# Fitting a minibinder to gamma-glutamylcyclotransferase

This site on a gamma-glutamylcyclotransferase from Sphingomonadaceae poses a problem of mixed chemistry. Leucines and tyrosines lie among acidic side chains and exposed backbone groups, so a binder must cover greasy surface without stranding polar atoms that would otherwise bond to water.

The target sequence, possibly one domain of the protein: MERFFFYGTLQRGGGNWRALGIARRARFLGTDRVAGRLFDLGPYPAALLGPPGTIRGELFEAVDPGLIADLDALEGYDPRHPERSEYLRRRVTTRNGTACWAYHYRALPRHARAMPAGVWPAAR

The starting binder, 90 residues long: DRAEVDERLGELFFEIQEGGYSEEEKAELTPVVRRLFKALLPDVPESEIDRALESGRKAYELAKKRMSPVKMAIVIRRVQRRIAELAAEQ

Computed backbone of the complex, before any changes:
């Protein structure tokens, strides 16, 4: 089954975590980190993956084989048309050594506000 | 869950209708909603979709009647993306 690293609204308790029913469709594996820089887009974050920087998030293992299609649809990823995709999906290895999928933005939007702590939502 | 997603979608369509968007901005958003409804509701006649898109209230009522929570989340996400793109182009 596929593993996913979520750093935004798909984290436990987030709006899209609830909307997609993640609690019943994936097993929570714990918190982890990936190399990257996080940006605030307002209603949700974007990430650029790879050094420098660190992004904190949550790992899940899908138990519903249909979940990846719903996640791709939500994130706007079409592997046949990456140039039209909002997010792209790629393989990463987390700081703790877990191989998984992570969604990343195709290009940094000009108005994205950097989140140097790498945590969504911003620390309170 | 479904009640929260329903509320989010209603707020989004209300914001588009009432939130001070220019006619030019609304003209950019309506085709996005139309394409999403056609793609997500293949069993709904195109004429019914077109009538629903005459207003935000009608669009919301059609989505509420015919869409799963996942489909509603997709609409919200894609419309929010287009709104953010338009704001960035200003």
């Amino acid at each position: 089954m596929e593993r996913f690293f979520f750093y935004g609204t798909l984290q436990r308790g987030g709006g899209n975590w609830r909307a997609l029913g993640i609690a019943r469709r994936a097993r929570f594996l714990g918190t982890d980190r990936v190399a990257g820089r996080l940006f605030d887009l307002g209603p949700y974050p974007a990430a650029l993956l790879g050094p420098p920087g660190t992004i904190r998030g949550e790992l899940f293992e899908a138990v519903d084989p249909g979940l990846i299609a719903d996640l791709d649809a939500l994130e706007g990823y079409d592997p046949r048309h990456p140039e039209r995709s909002e997010y792209l999906r790629r393989r990463v290895t987390t700081r703790n050594g877990t191989a998984c999928w992570a969604y990343h933005y195709r290009a940094l939007p000009r108005h994205a506000r950097a989140m140097p702590a790498g945590v969504w939502p911003a620390a309170r | 869950d479904r009640a929260e997603v329903d509320e989010r979608l209603g707020e989004l369509f209300f914001e588009i209708q009432e939130g001070g968007y220019s006619e030019e901005e609304k003209a950019e958003l309506t085709p996005v909603v139309r394409r999403l409804f056609k793609a997500l509701l293949p069993d709904v006649p195109e004429s019914e979709i077109d009538r629903a898109l005459e207003s935000g209230r009608k669009a919301y009522e059609l989505a509420k009647k015919r869409m799963s929570p996942v489909k509603m989340a997709i609409v919200i996400r894609r419309v929010q993306r287009r709104i953010a793109e338009l704001a960035a182009e200003q």

All structures here are modeled, so every effect on binding is a prediction and none is a measurement.

The binder initially meets the target mainly through its fifth helix. Every replacement is made in the binder, starting from the running best, and lies in that helix unless noted.

## Trial 1

Binder Ala73 only grazes target Asn16, Ala19, Leu20 and Leu74. True or false: with Ala73→Asn, predicted binding falls below that of the starting design?

False; it is predicted to improve, and this becomes the running best. Asn73 rests on target Ala19 and hydrogen-bonds to its backbone, a plausible use for a short amide. The pose also shifts: the binder's first helix loses contacts, while its Leu40 reaches target Ala73 and its Ile74 reaches target Leu20 and Asp70. The gain may reflect that whole rearrangement.

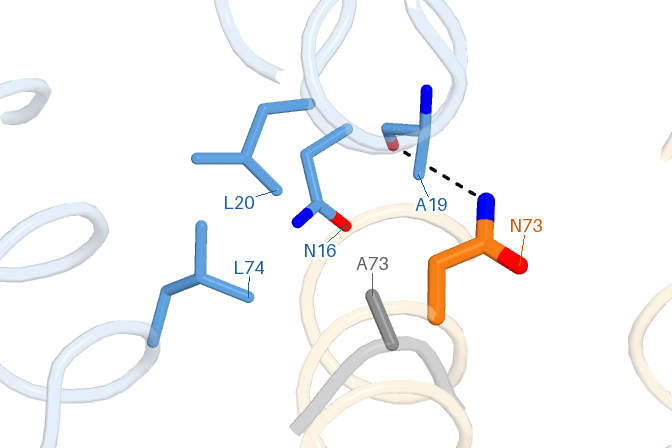
Ala73→Asn beside target Asn16, Ala19, Leu20 and Leu74, with the old side chain gray, the new one orange and target residues blue. Each close-up shows one of several predicted models, with close polar atoms joined by dashes; only those that persist from model to model count as bonds in the text.

## Trial 2

Binder Arg78 lies against target Leu74, bonds to its backbone and forms a salt bridge with Glu86. Binder Arg81 pairs with target Glu75 and Glu86 and lies against Tyr44 and Tyr87. Is Arg78→Tyr with Arg81→Asn worth making?

Probably not; predicted binding falls sharply. The variant has no reliable placement on the target. Removing two positive charges from an acidic patch is a likely cause, though their shares cannot be separated.

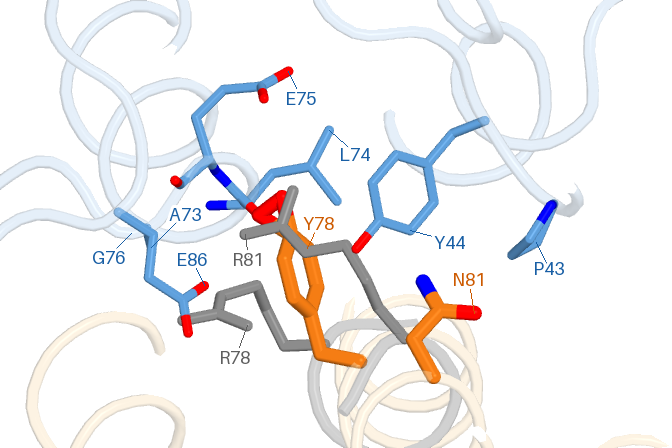
Arg78→Tyr and Arg81→Asn near target Tyr44, Leu74, Glu75 and Glu86.

## Trial 3

Binder Ile74 nestles against target Leu20, Asp70, Ala73 and Leu74, Arg78 pairs with target Glu86, and Ala88 brushes target His111. Are Ile74→Asp, Arg78→His and Ala88→Tyr together expected to enhance or reduce affinity?

They are expected to reduce it greatly, and no dependable pose emerges. Aspartate would bring negative charge to a mostly greasy patch beside target Asp70, while histidine lacks arginine's reach and steady charge. Any of the three could contribute.

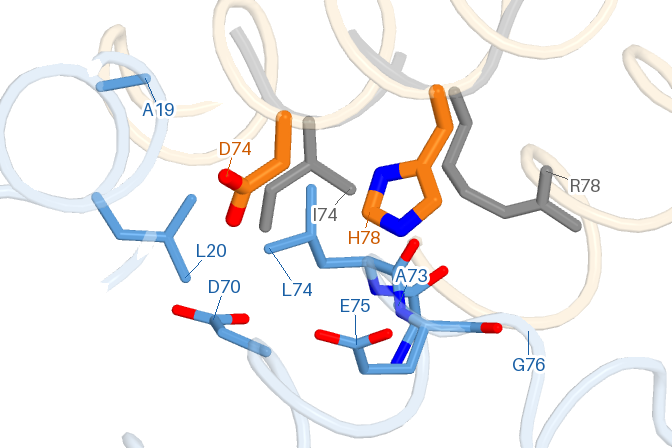
Ile74→Asp and Arg78→His, laid onto the earlier design's pose, near target Leu20, Asp70, Ala73 and Leu74.

## Trial 4

Binder Ile74 covers the patch around target Leu20 and Leu74, while Ala84 and Ala88 skim target Pro43 and His111, respectively. Is there any predicted binding penalty from Ile74→Arg, Ala84→Asn and Ala88→Glu?

Yes, a large one, with no clear binding position. The leucine patch may suit positive charge no better than negative, but enlarging both alanines clouds that inference.

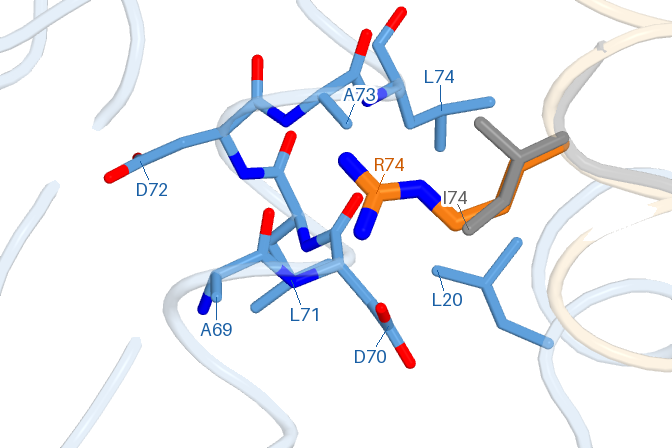
Ile74→Arg, laid onto the earlier design's pose, near target Leu20, Asp70, Ala73 and Leu74.

## Trial 5

Binder Ile74 and Arg78 both touch target Leu74, and the arginine also pairs with target Glu86. True or false: with Ile74→Ser and Arg78→Gln, the binder is predicted to bind less well than the running best?

True, far less well, and its placement is uncertain. Serine offers little nonpolar surface and glutamine cannot form a salt bridge, so two neighboring holds probably weaken together.

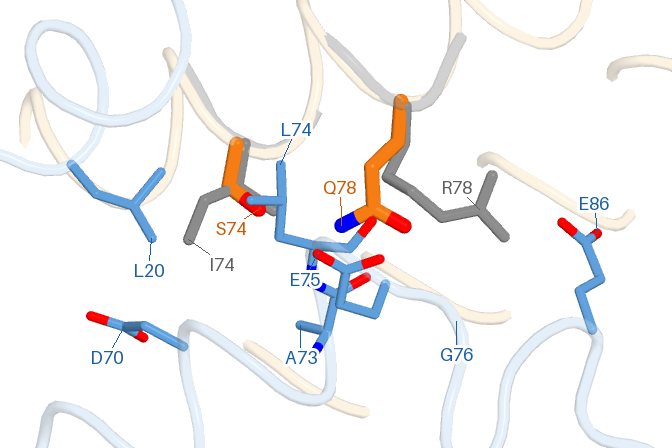
Ile74→Ser and Arg78→Gln, laid onto the earlier design's pose, near target Leu20, Leu74 and Glu86.

## Trial 6

Binder Arg77 hydrogen-bonds to target Asn16 and touches Gly15 and Ala19. Binder Arg81 bridges target Glu75 and Glu86 beside Tyr44. Would Arg77→Leu with Arg81→Phe pay off?

Probably not; binding is predicted to fall. Leu77 finds target Leu74 and Phe81 finds target Tyr44, but this packing apparently cannot repay the lost hydrogen bonds and salt bridges.

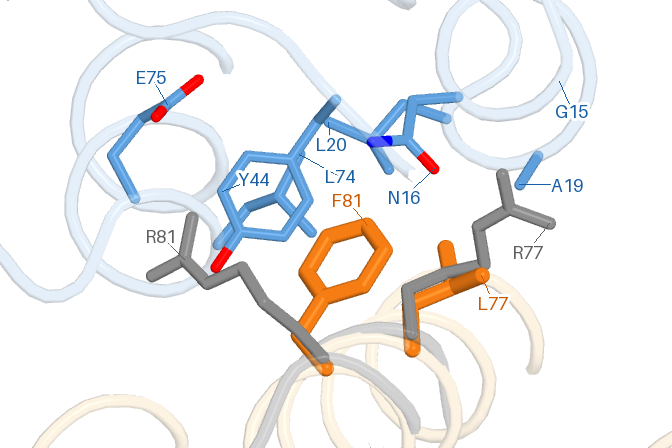
Arg77→Leu and Arg81→Phe near target Asn16, Tyr44, Leu74 and Glu75.

## Trial 7

Binder Arg78 bonds to the backbone of target Leu74 and pairs with Glu86. Binder Glu85 hydrogen-bonds to target Tyr44 but sits near the like charge of Glu86. Should Arg78→Lys with Glu85→Asp raise or lower predicted affinity?

The prediction is much lower, without a trustworthy pose. Both charges are preserved, so geometry probably matters: lysine lacks arginine's broad bonding group, and aspartate is shorter than glutamate.

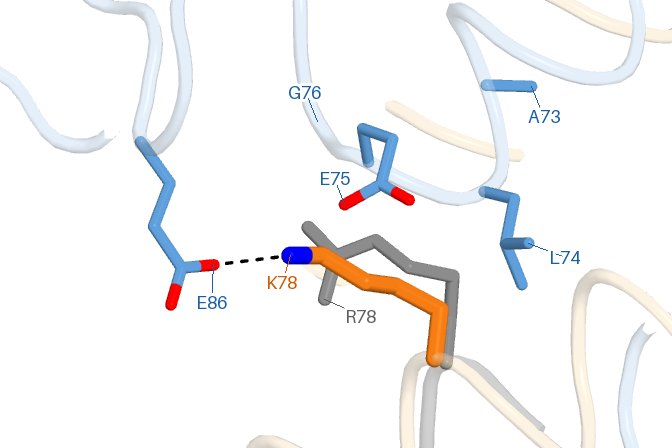
Arg78→Lys near target Ala73, Leu74, Gly76 and Glu86.

## Trial 8

Binder Leu40, in the second helix, rests on target Ala73. Binder Arg77 bonds to target Asn16, and Arg78 pairs with target Glu86. Do Leu40→Ile, Arg77→Tyr and Arg78→Asn carry a predicted penalty?

Yes, they do. Tyr77 lies against target Asn16, Tyr44 and Leu74, and Asn78 bonds to the backbone of target Ala73 and Leu74. However, Ile40 scarcely reaches the target, position 78 loses its salt bridge, and binder Asn73 loses its backbone bond. These losses may outweigh the gains.

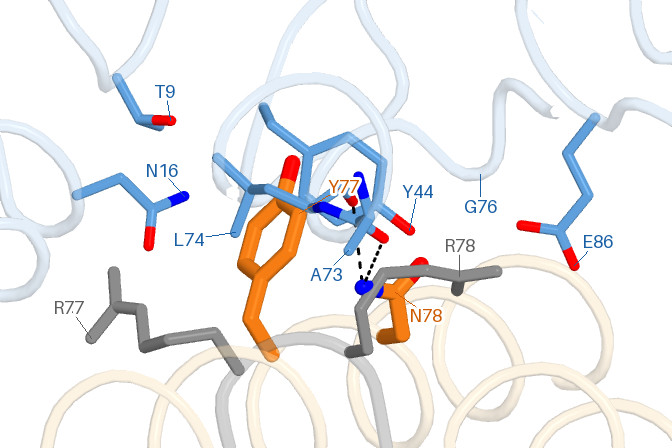
Arg77→Tyr and Arg78→Asn near target Asn16, Tyr44, Leu74 and Glu86.

## Trial 9

Binder Arg77 bonds to target Asn16, Glu85 bonds to target Tyr44 close to acidic Glu86, and Glu89 has no lasting contact. True or false: Arg77→Asn, Glu85→Leu and Glu89→Ala leave predicted binding weaker than in the running best?

False; it is predicted to be far stronger, and all three are carried forward. Asn77 hydrogen-bonds to target Asn16 and Tyr44, Leu85 settles against target Leu41, Glu86 and Tyr105, and Ala89 brushes target His111. Binder Gln80 also gains a bond to target Tyr44, although Asn73 loses its bond to target Ala19. Trading charge repulsion for nonpolar packing at position 85 plausibly helps, but this trial cannot divide the credit.

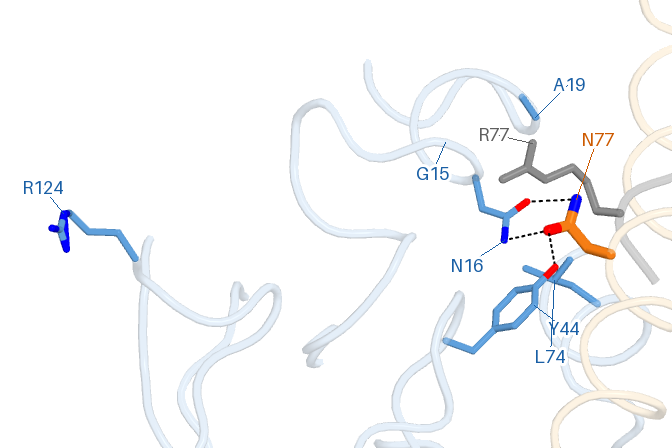
Arg77→Asn near target Gly15, Asn16, Ala19, Tyr44 and Leu74.

## Trial 10

Binder Ala88 now makes a backbone-to-backbone hydrogen bond with target His111. Is Ala88→Gln worthwhile?

Probably not; a steep drop in binding is predicted. Gln88 touches target Leu41 and Pro109, but the backbone bond disappears. The longer side chain may keep the two main chains apart.

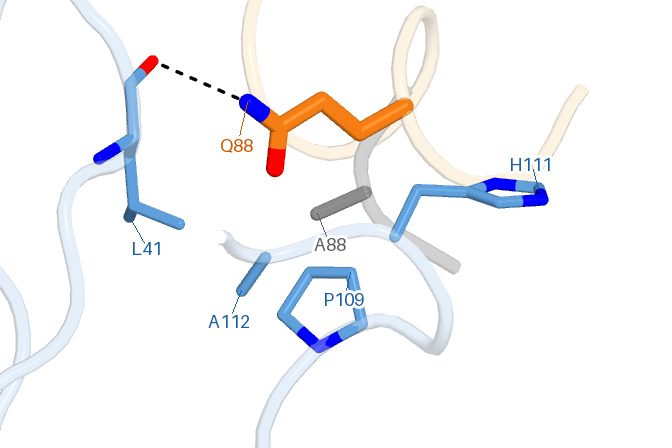
Ala88→Gln near target Leu41, Pro109, His111 and Ala112.

## Trial 11

Binder Ile74 contacts target Asp70, Ala73 and Leu74, and Ala84 rests on target Pro43. Is Ile74→Val with Ala84→Ile expected to be affinity-enhancing or affinity-reducing?

It is expected to be strongly reducing. Val74 no longer reaches target Asp70, while Ile84 touches target Leu41, Pro43 and Tyr44. Shrinking one position and enlarging another could unsettle the helix's fit, but the contacts do not explain so large a loss.

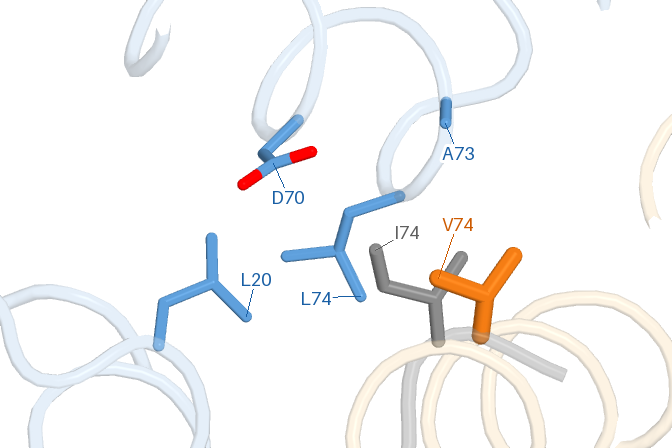
Ile74→Val near target Leu20, Asp70, Ala73 and Leu74.

## Trial 12

Binder Leu85 sits against target Leu41, Glu86 and Tyr105. Is any binding penalty predicted for Leu85→Gln?

Yes, a heavy one. Gln85 hydrogen-bonds to target Tyr44 and Glu86 but gives up leucine's packing, and binder Asn77 and Gln80 lose their bonds to target Tyr44. This lone replacement suggests that nonpolar coverage is worth more here than new hydrogen bonds.

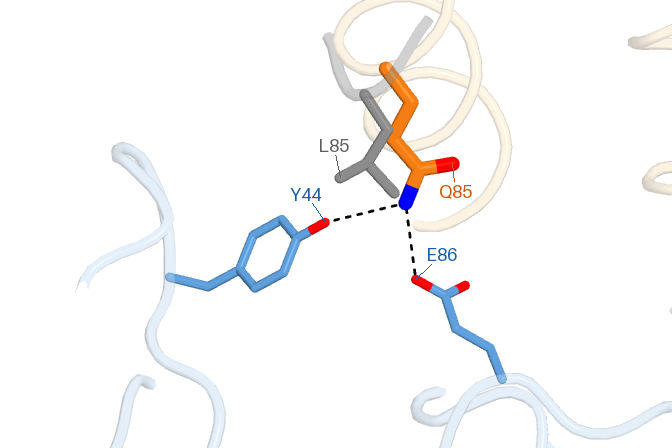
Leu85→Gln near target Tyr44 and Glu86, with the old binder laid onto the new pose.

## Trial 13

Binder Leu85 touches acidic target Glu86 as well as Leu41 and Tyr105. True or false: with Leu85→Lys, predicted binding no longer matches the running best?

True; it falls far short. Lys85 forms no salt bridge and only grazes target Tyr105, while binder Asn77 and Gln80 again lose their bonds to target Tyr44. A nearby opposite charge seems a poor substitute for a close nonpolar fit.

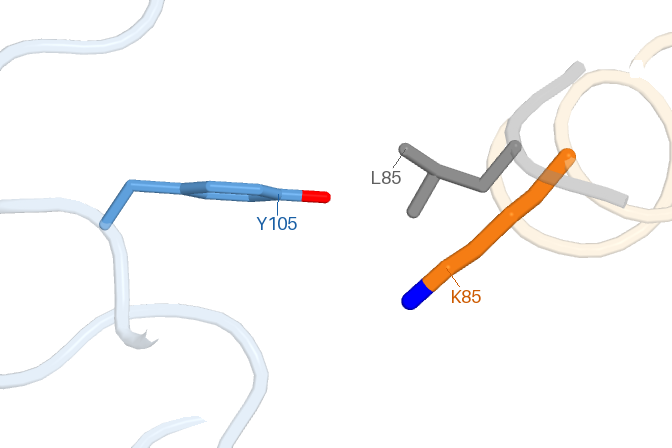
Leu85→Lys near target Tyr105, with the old binder laid onto the new pose.

## Trial 14

Binder Lys71 has no lasting contact, while Asn77 bonds to target Asn16 and Tyr44 and touches Leu74. Is Lys71→Gln with Asn77→Tyr worth adopting?

Not for binding; little change is expected, and the running best stays. Gln71 makes no steady contact either. Tyr77 lies against the same target residues without asparagine's hydrogen bonds, and binder Asn73 picks up a bond to target Asn16. Aromatic packing may compensate, though the accompanying replacement could mask a cost.

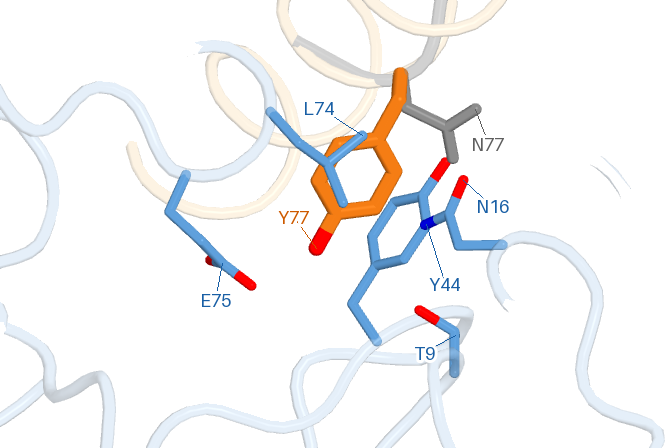
Asn77→Tyr near target Asn16, Tyr44 and Leu74.

## Trial 15

Binder Asn77 links target Asn16 and Tyr44 beside Leu74. Is Asn77→Leu expected to strengthen or weaken binding?

It is expected to weaken it greatly. Leu77 touches target Asn16 and Leu74 but misses Tyr44. Binder Gln80 also leaves that tyrosine, and Ala88 loses its bond to target His111. Both asparagine and tyrosine at position 77 engage target Tyr44, which may be what sets them apart from leucine.

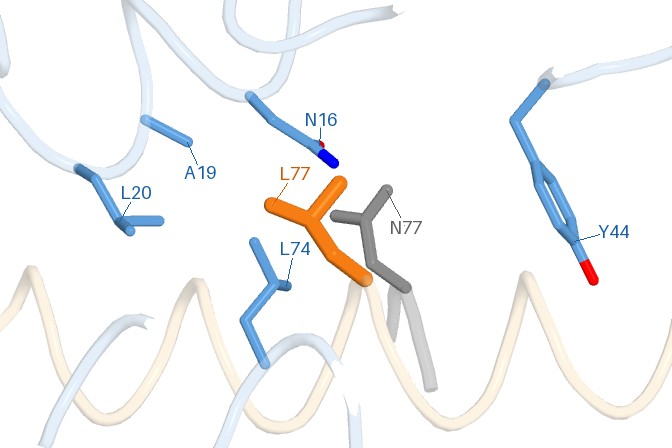
Asn77→Leu near target Asn16, Tyr44 and Leu74.

## Trial 16

Binder Leu36, in the second helix, just brushes target Ala73, and Lys71 has no steady partner. Do Leu36→Ala and Lys71→Gln cost any predicted affinity?

No; a gain is predicted, and both join the running best. Neither new residue holds a contact with the target. Binder Leu40 regains target Ala73, while Arg78 loses a bond to that residue's backbone. A smaller side chain at 36 may let the second helix settle, but the contacts offer no firm explanation.

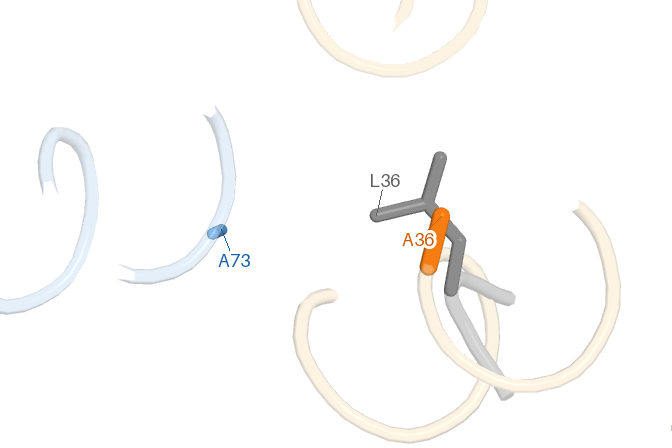
Leu36→Ala near target Ala73.

## Trial 17

In the updated binder, Leu85 still lies against target Leu41, Glu86 and Tyr105. True or false: here, Leu85→Gln is predicted to bind less well than the running best?

True, by a wide margin. Gln85 now bonds to target Glu86 and Tyr105, but binder Gln80 loses target Tyr44 and Ala88 loses its bond to target His111. The repeated result suggests that leucine helps seat this whole end of the helix.

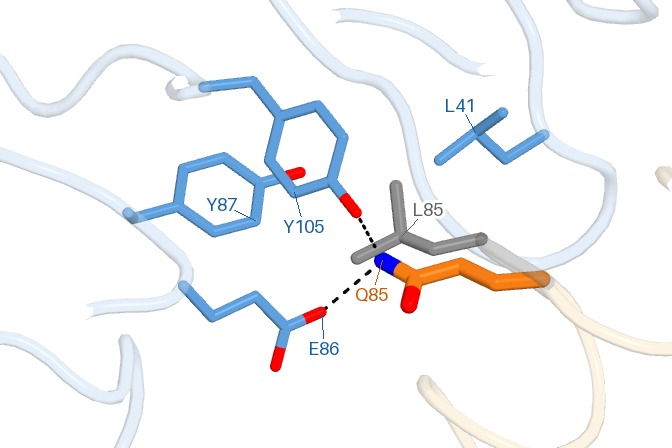
Leu85→Gln near target Leu41, Glu86, Tyr87 and Tyr105.

## Trial 18

Binder Asn77 bonds to target Asn16 and Tyr44, and Arg81 pairs with target Glu75 and Glu86. Is Asn77→Asp with Arg81→Gln a good trade?

Probably not; predicted binding drops sharply, and no reliable pose remains. Aspartate lacks asparagine's hydrogen-bond donor, and glutamine cannot keep the salt bridges. Together they make the helix more negative, which likely suits this acidic surface poorly.

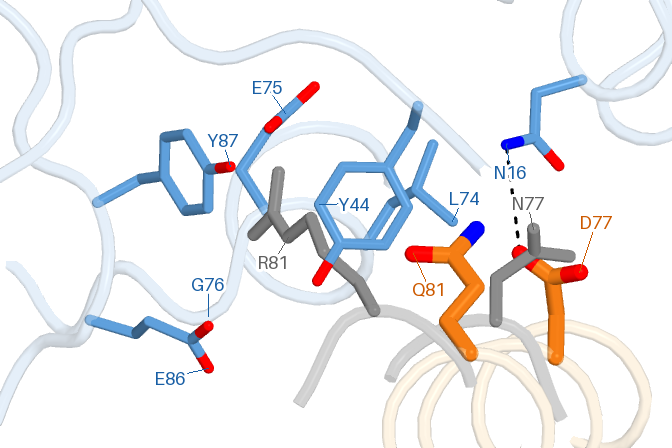
Asn77→Asp and Arg81→Gln near target Asn16, Tyr44, Glu75 and Glu86.

## The best design

The overall best comes from trial 16 and carries Leu36→Ala, Lys71→Gln, Ala73→Asn, Arg77→Asn, Glu85→Leu and Glu89→Ala. It is predicted to bind far better than the starting design, with a confidently modeled interface.

Its sequence: DRAEVDERLGELFFEIQEGGYSEEEKAELTPVVRRAFKALLPDVPESEIDRALESGRKAYELAKKRMSPVQMNIVINRVQRRIALLAAAQ

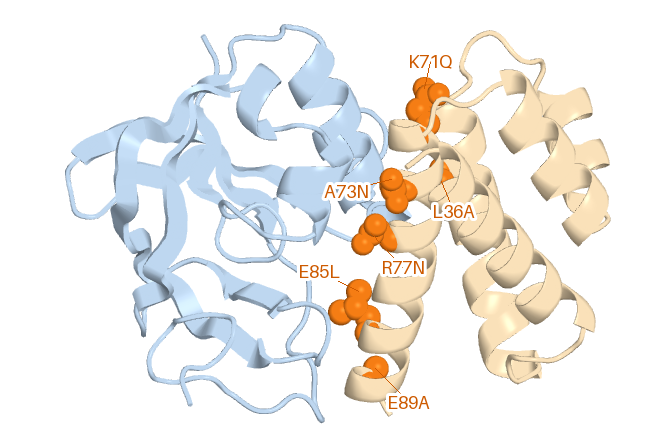
The final complex, with the target pale blue, the binder pale orange and side chains that differ from the start shown as orange spheres.

## What this target wants

The predictions favor a helix with nonpolar contacts on either side of a polar, positively charged middle. At one end, binder Ile74 covers target Ala73 and Leu74, helped by Leu40, while Val70 and Asn73 rest on target Leu20 and Ala19. At the other, Leu85 covers target Leu41 and Tyr105, and a small Ala88 allows a backbone bond to target His111.

In the middle, the predictions favor asparagine, or possibly tyrosine, at binder position 77, engaging target Asn16 and Tyr44 with support from Gln80. Binder Arg78, Arg81 and Arg82 pair with target Glu86, and Arg81 also with Glu75.

The clearest things to avoid are glutamine or lysine at binder position 85, leucine at 77 and glutamine at 88. Every variant that replaces Ile74, Arg78 or Arg81 also has weaker predicted binding, so these are best kept, although none is tested alone.